Side-chain swaps in a minibinder against a cupin domain protein

The target is an (S)-ureidoglycine aminohydrolase cupin domain-containing protein from Pseudomonadota, possibly a single domain of it, with this sequence: MAIKKFGTYKAPNVAPITEDLDWWTPVEGKPTMKTWIENATADGQYLTGYWEATPGSYRVTYGVDEFIHMFEGKVTLTADGEAPQHFQAGDTFQIEKGWTGIWKTEETVRKCFAIRVS

Its site combines strand residues, including I37, A40 and L47, with loops bearing L21 to W23, A42 to Q45, G63, V64, K97, V117 and S118.

The starting binder has 72 residues and three helices: MSLEFRVALAWFPYKVAGEMGENFDAELVRRLASVVRRKELDPDEVYRRVKPLIKAGDFEGVERYIEELARQ

Backbone model:
């Protein structure tokens, strides 16, 4: 058991994954993303790190629970059949398993995240 | 276990959910992910095997595959 100190969202301790998560489907614009995995537990059930996305939209179904704190940017999340919800820099929120909808990045998003698989 | 493998384990249920889309079945995904983790299977290989079943809507086939994996 140990304390793992991360880098900052501006200077992570690890190199990013620069390819999009391929189960996120682009549906508007030309969005891109970068993912920094600062930690992954040995059992693969808990990932933590940083994420960046440029303007554009993805369709996604959440197979995990995700805690998010946004450092920068603006995003509009629209679940299928629901009214859009807007989040911005400074907001903290959680997306729970089963959420299906559109992730629209309005202004480049930079966030930290924690993903809990089960 | 490598960082790459740990990440693949975490992303596996997420990838499967993405393939199911609007037909997302949380319990089926949980069962599949559990057997992959418990049996220490290659998440990417298992994904390649289940993906066509999910695309065809053959969720009974996915259940049969889970049972097969559990018996290995």
């Amino acid at each position: 058991m140990a304390i793992k100190k991360f880098g900052t969202y501006k200077a992570p301790n690890v190199a990013p994954i620069t390819e999009d998560l391929d189960w996120w489907t682009p549906v508007e614009g030309k969005p891109t993303m970068k993912t920094w995995i600062e930690n992954a537990t040995a059992d693969g059930q808990y990932l933590t790190g940083y994420w960046e996305a440029t303007p554009g939209s993805y369709r996604v179904t959440y197979g995990v629970d995700e805690f998010i704190h946004m450092f920068e940017g603006k995003v509009t999340l629209t679940a299928d059949g629901e009214a859009p919800q807007h989040f911005q820099a400074g907001d903290t929120f959680q997306i729970e398993k089963g959420w299906t909808g559109i992730w629209k990045t309005e202004e480049t998003v930079r966030k930290c995240f924690a993903i809990r698989v089960s | 276990m490598s960082l790459e493998f740990r990440v693949a384990l975490a992303w596996f249920p997420y990838k499967v959910a993405g393939e199911m889309g609007e037909n997302f079945d949380a319990e089926l995904v949980r069962r599949l992910a559990s057997v992959v983790r418990r049996k220490e299977l290659d998440p990417d290989e298992v994904y390649r095997r289940v993906k066509p079943l999910i695309k065809a809507g053959d969720f009974e086939g996915v259940e049969r595959y889970i049972e097969e994996l559990a018996r290995q």

All structures and effects come from computational prediction, not from measurement. Each mutant is built on and compared with the reference, the best design up to that point.

The V7I/P13L/K15R mutant shows better predicted binding and becomes the reference. In helix 1, I7 keeps the contact with target I37 and R15 that with target W23, while position 13 moves from target V117 to G44. The binder shifts, its R6 gaining a hydrogen bond to target N39 and its A10 losing one to target G44. Removing proline may steady the helix, although no swap is tested alone.

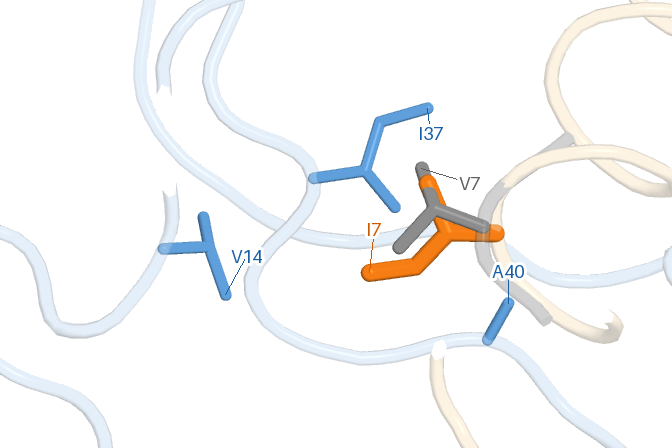
V7I with the old binder overlaid on the new pose, showing the old side chain in gray, the new in orange and target V14, I37 and A40 in blue. The close-ups each come from a single predicted structure, whose polar contacts are dashed; the text goes by what most predictions agree on, which may be fewer bonds.

R6H/L9F/G18R is predicted to weaken binding greatly. In the reference, R6 hydrogen-bonds to target N39 and A40, L9 rests on target D43 and G44, and G18 grazes target W23. The mutant cannot be placed reliably, so its contacts offer no explanation.

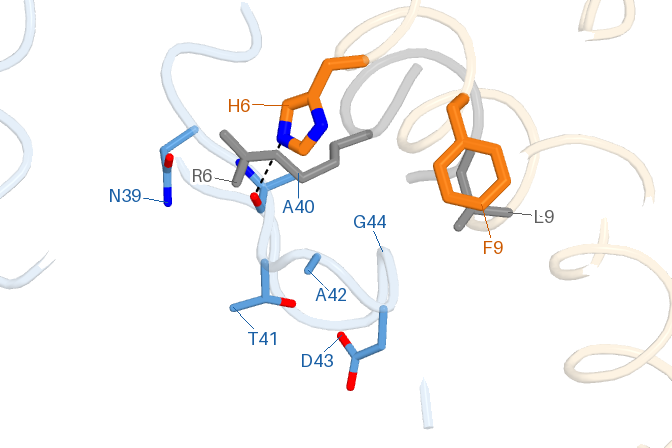
R6H and L9F beside target N39 to G44.

The affinity of R6K/E22L/Y47L is estimated to be far below that of the reference. Besides R6, it replaces loop residue E22, which skims target T61, and Y47 of helix 3, which lies against target D22 and hydrogen-bonds to it. Leucine cannot form that bond, but with no dependable pose the cause remains open.

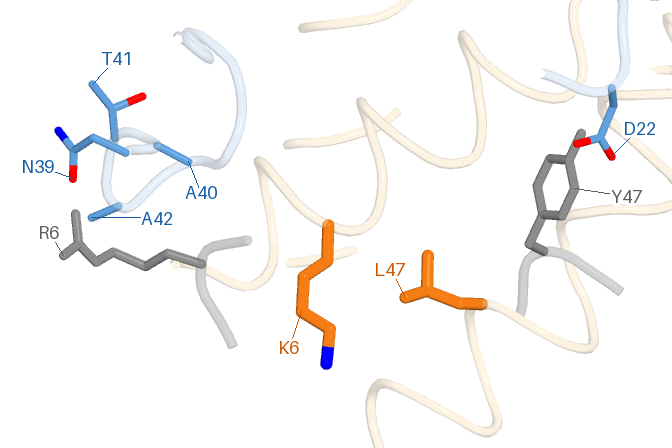
R6K and Y47L overlaid on the earlier pose, with target D22 and N39 to A42.

Adding L3Q/I7Y/W11H to helix 1 is expected to make binding much weaker. Position 3 stays peripheral. Y7 leaves target I37 for new contacts, including hydrogen bonds to target K4 and E38. Whereas W11 covers target I17, L21, T35 and I37, H11 reaches only I17. The polar gains probably cannot repay the lost hydrophobic cover.

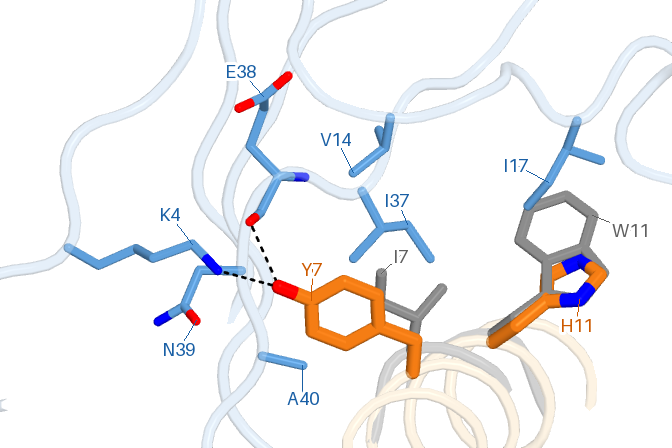
I7Y and W11H with target K4, I17, I37 and E38.

The G18W/R37Y/K51N mutant shows much poorer modelled binding. W18 spreads over target W23, W24 and V60 to V64. However, Y37 in helix 2 lacks the arginine's hydrogen bond to the target A42 backbone, N51 in helix 3 gives up a salt bridge to target D22, and binder Y47 also leaves that aspartate. These losses appear to outweigh the added packing.

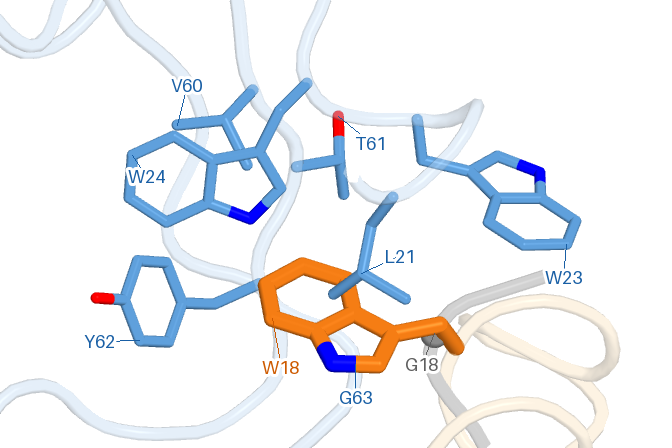
G18W with target W23, W24 and V60 to G63.

R6A/F24A/K55R is computed to strengthen binding, and all three swaps are kept. A6 still touches target A40 without the arginine's hydrogen bonds, which thus seem dispensable. In the loop, the packing of F24 against target K97 and S118 gives way to an A24 contact with target G63 and a backbone hydrogen bond to K97. Binder A26 and V29 now meet target S118. Previously unengaged, position 55 bonds to the target D22 backbone, plausibly helping to secure helix 3.

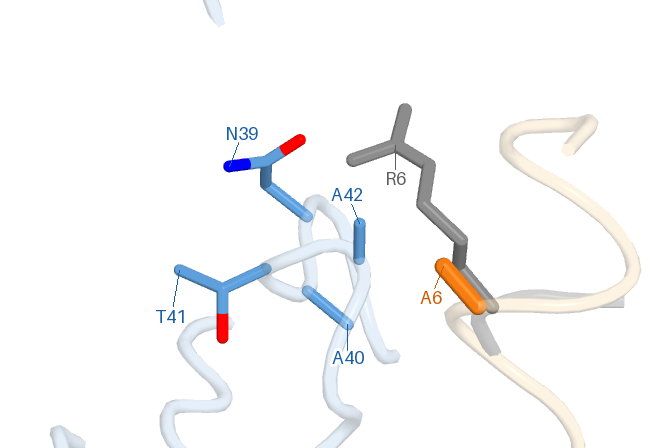
R6A beside target N39 to A42.

For G21T/V29A/K51R, estimated affinity is much lower than that of the reference. Loop residue T21 settles on target T61, which glycine only brushes, and R51 preserves the salt bridge to target D22. However, A29 loses target S118, binder R15 leaves target W23, and binder A24 loses its bond to target K97. Threonine may distort a loop that needs glycine's flexibility.

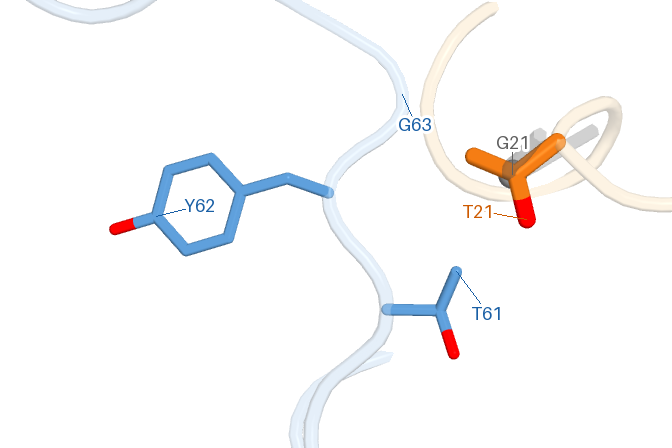
G21T with target T61, Y62 and G63.

Introducing A6M/A24L/R30Y should, by prediction, loosen binding considerably. M6 scarcely reaches target A40, L24 loses the alanine's fit against target G63 and its bond to K97, and Y30 in helix 2 remains marginal. Binder L9 also leaves target D43 and G44. Larger side chains making poorer contact suggest a disturbed fit.

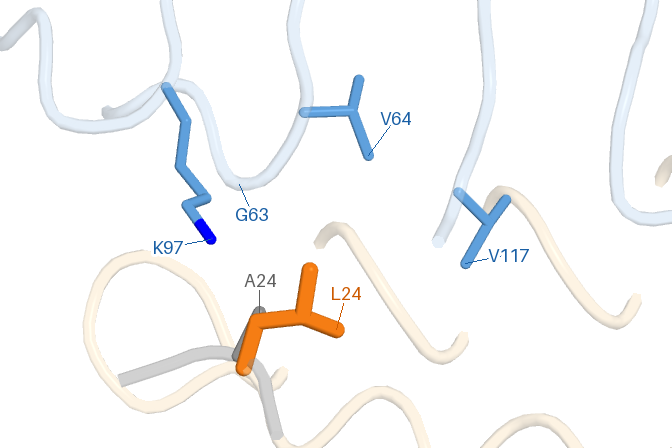
A24L with target G63, V64, K97 and V117.

The E19L/V29I/A33G mutant shows better computed binding and is adopted as the reference. L19 in helix 1 hardly touches the target, but the swap removes a negative charge near target D22. I29 retains the valine's contact with target S118, and G33 gives up only glancing contacts with target D43 and Q45. Relief of charge repulsion is a plausible, though not isolated, cause.

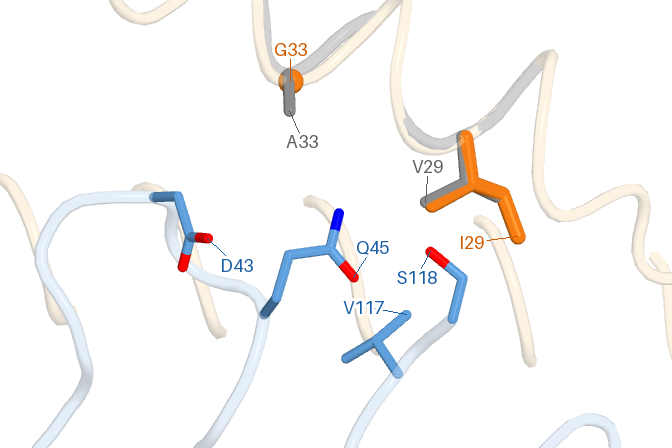
V29I and A33G with target D43, Q45, V117 and S118.

L13M/A17M/L19F weakens predicted binding. M17 fills out the alanine's faint contacts with target V64 and V117, while M13 loses V117 and F19 stays peripheral. Binder I29 moves from target S118 to V117, and binder R55 loses its bond to target D22. The extra bulk seems to displace useful contacts.

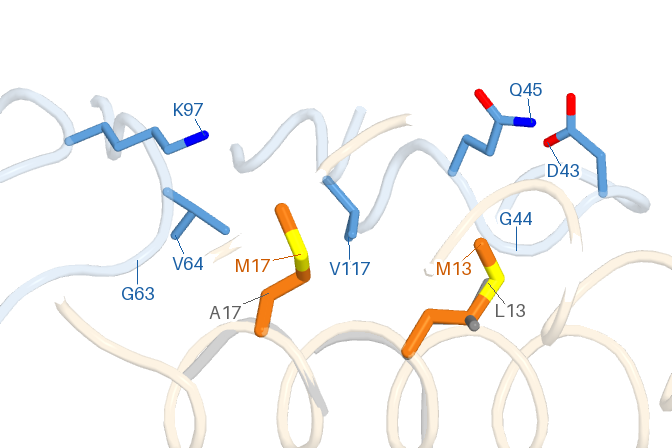
L13M and A17M with target G44, V64 and V117.

The L9S/A26Q/K51H mutant has a lower estimated affinity than the reference. S9 loses most of the leucine's contact with target D43 and G44, Q26 stays on target S118, and H51 trades the salt bridge to target D22 for a hydrogen bond. Binder R37 also releases target A42. Reduced packing and lost charge pairing may both contribute.

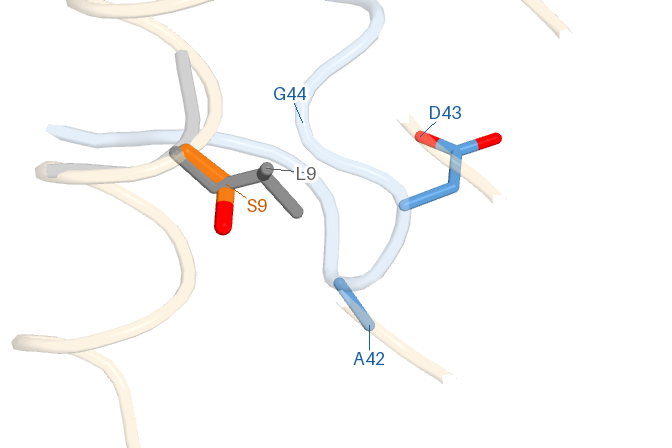
L9S beside target A42, D43 and G44.

With L9F/A10Y/Y47D added, binding is expected to be far weaker. No trustworthy pose emerges, so only the old contacts offer clues. A10 sits against target G44 and L47, where tyrosine may not fit, and D47 would replace a hydrogen-bond partner of target D22 with a like charge.

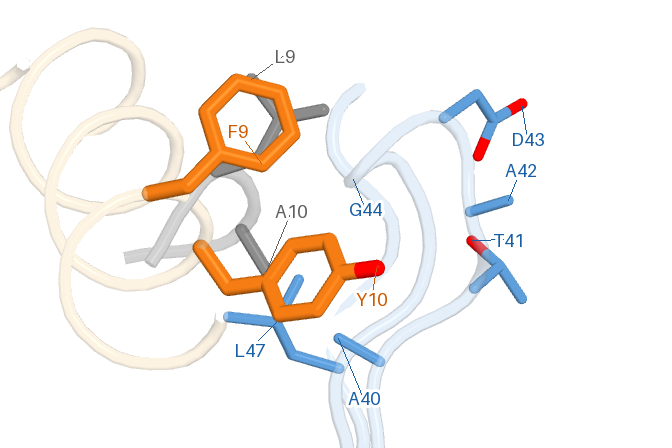
A10Y and L9F with target A40 to G44 and L47.

The L9Y/W11Y/Y47H mutant shows much poorer predicted binding. Y9 keeps the leucine's partners, but Y11 no longer reaches target L21, and H47 bonds to target D22 without packing against it. Binder A6, I29 and R37 lose packing too. The smaller rings at 11 and 47 may seat the binder less well.

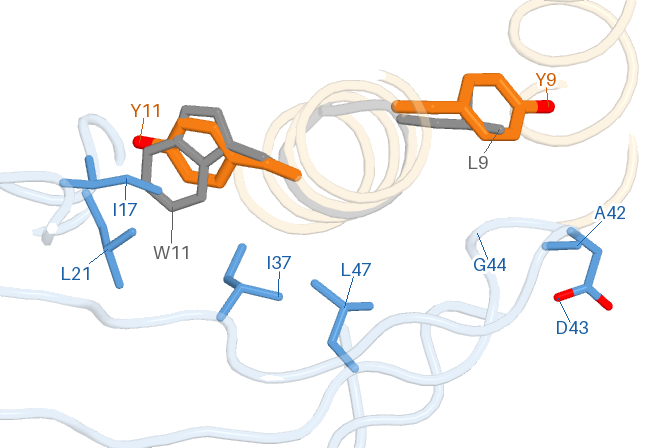
W11Y and L9Y with target I17, L21, I37, D43 and G44.

A6G/L19M/Y47P sharply weakens modelled binding. G6 only skims target A40, M19 remains marginal, and P47 abandons target D22. Binder R55 loses its bond to that aspartate as well, although binder R15 gains a salt bridge to it. Glycine and proline may also destabilize their helices.

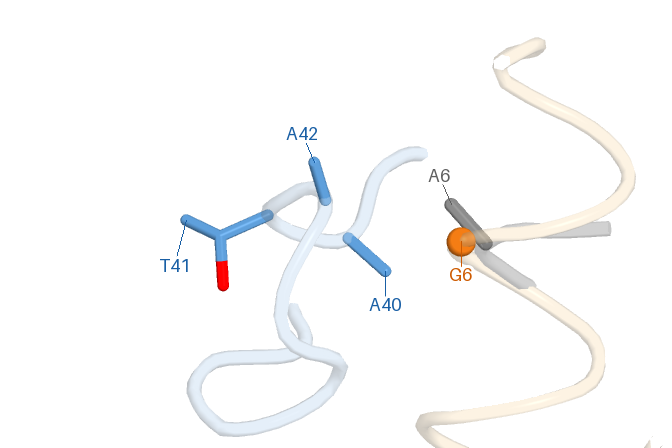
A6G beside target A40, T41 and A42.

The affinity of I7S/L13F/R55K is estimated to fall far short of the reference's. F13 adds target Q45 to the leucine's contacts, but S7 nearly loses target I37 and K55 makes no bond to target D22. Binder I29 and R37 also detach from target S118 and A42, respectively. Serine is probably too small and polar for its hydrophobic neighbour.

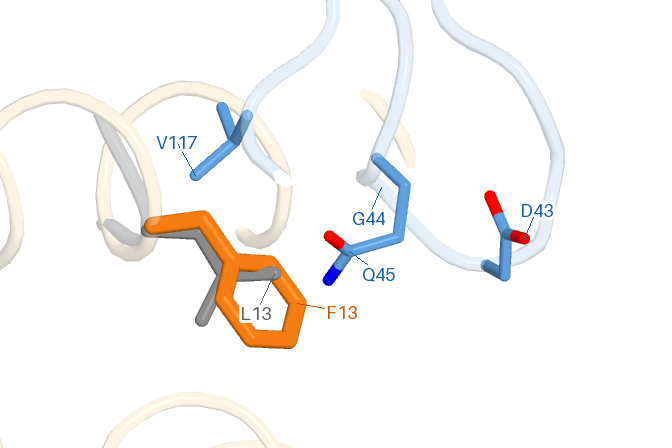
L13F with target D43, G44, Q45 and V117.

Adding A10E/R15Y/A26L is predicted to make binding much weaker. In the reference, A10 meets target G44 and L47, R15 meets target W23, and A26 meets target S118. The mutant's placement is too uncertain to interpret, though a larger, charged residue at position 10 could be costly.

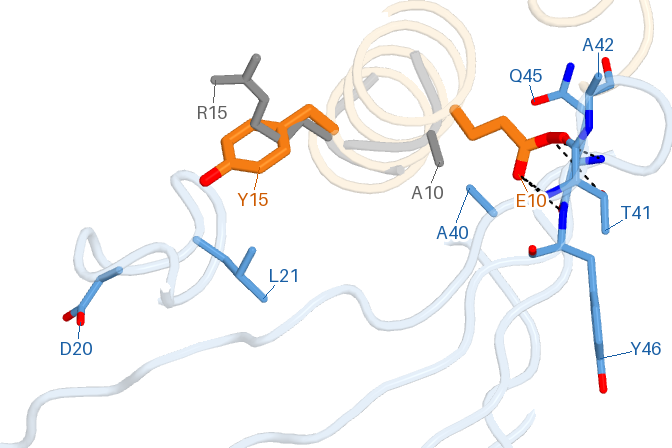
A10E and R15Y with target D20, L21, A40 to A42 and Q45.

The best design overall carries R6A, V7I, P13L, K15R, E19L, F24A, V29I, A33G and K55R, and is predicted to bind far better than the start, with a confidently modelled interface: MSLEFAIALAWFLYRVAGLMGENADAELIRRLGSVVRRKELDPDEVYRRVKPLIRAGDFEGVERYIEELARQ

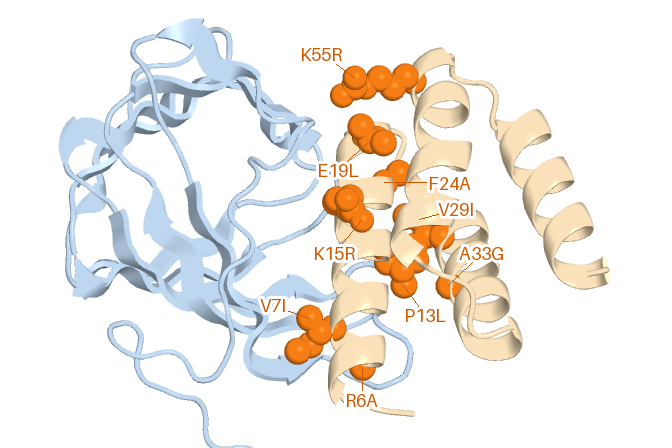
The final complex, with the target in pale blue, the binder in pale orange and the changed side chains as orange spheres.

The predictions favor a largely hydrophobic face on helix 1. Binder I7 and the broad ring of W11 cover target I37, with W11 extending to target I17 and L21. Binder Y14, never varied, lies among target L21, W23, L47, V64 and I115, and binder R15 lays its long side chain on target W23. Alanines at 6 and 10 and leucines at 9 and 13 suit the target segment from A40 to G44, whose backbone also accepts a hydrogen bond from binder R37. A small A24 fits by target G63 and K97, and an aliphatic I29 meets target S118.

Around target D22, the predictions favor hydrogen-bond donors and positive charge, supplied by binder Y47, K51 and R55, with no acid at position 19. Because swaps come in groups, individual preferences remain inferences. The changes to avoid appear to be shrinking W11, making position 7 polar, enlarging A10 or A24, and adding bulk at the expense of the bonds to target D22 and A42.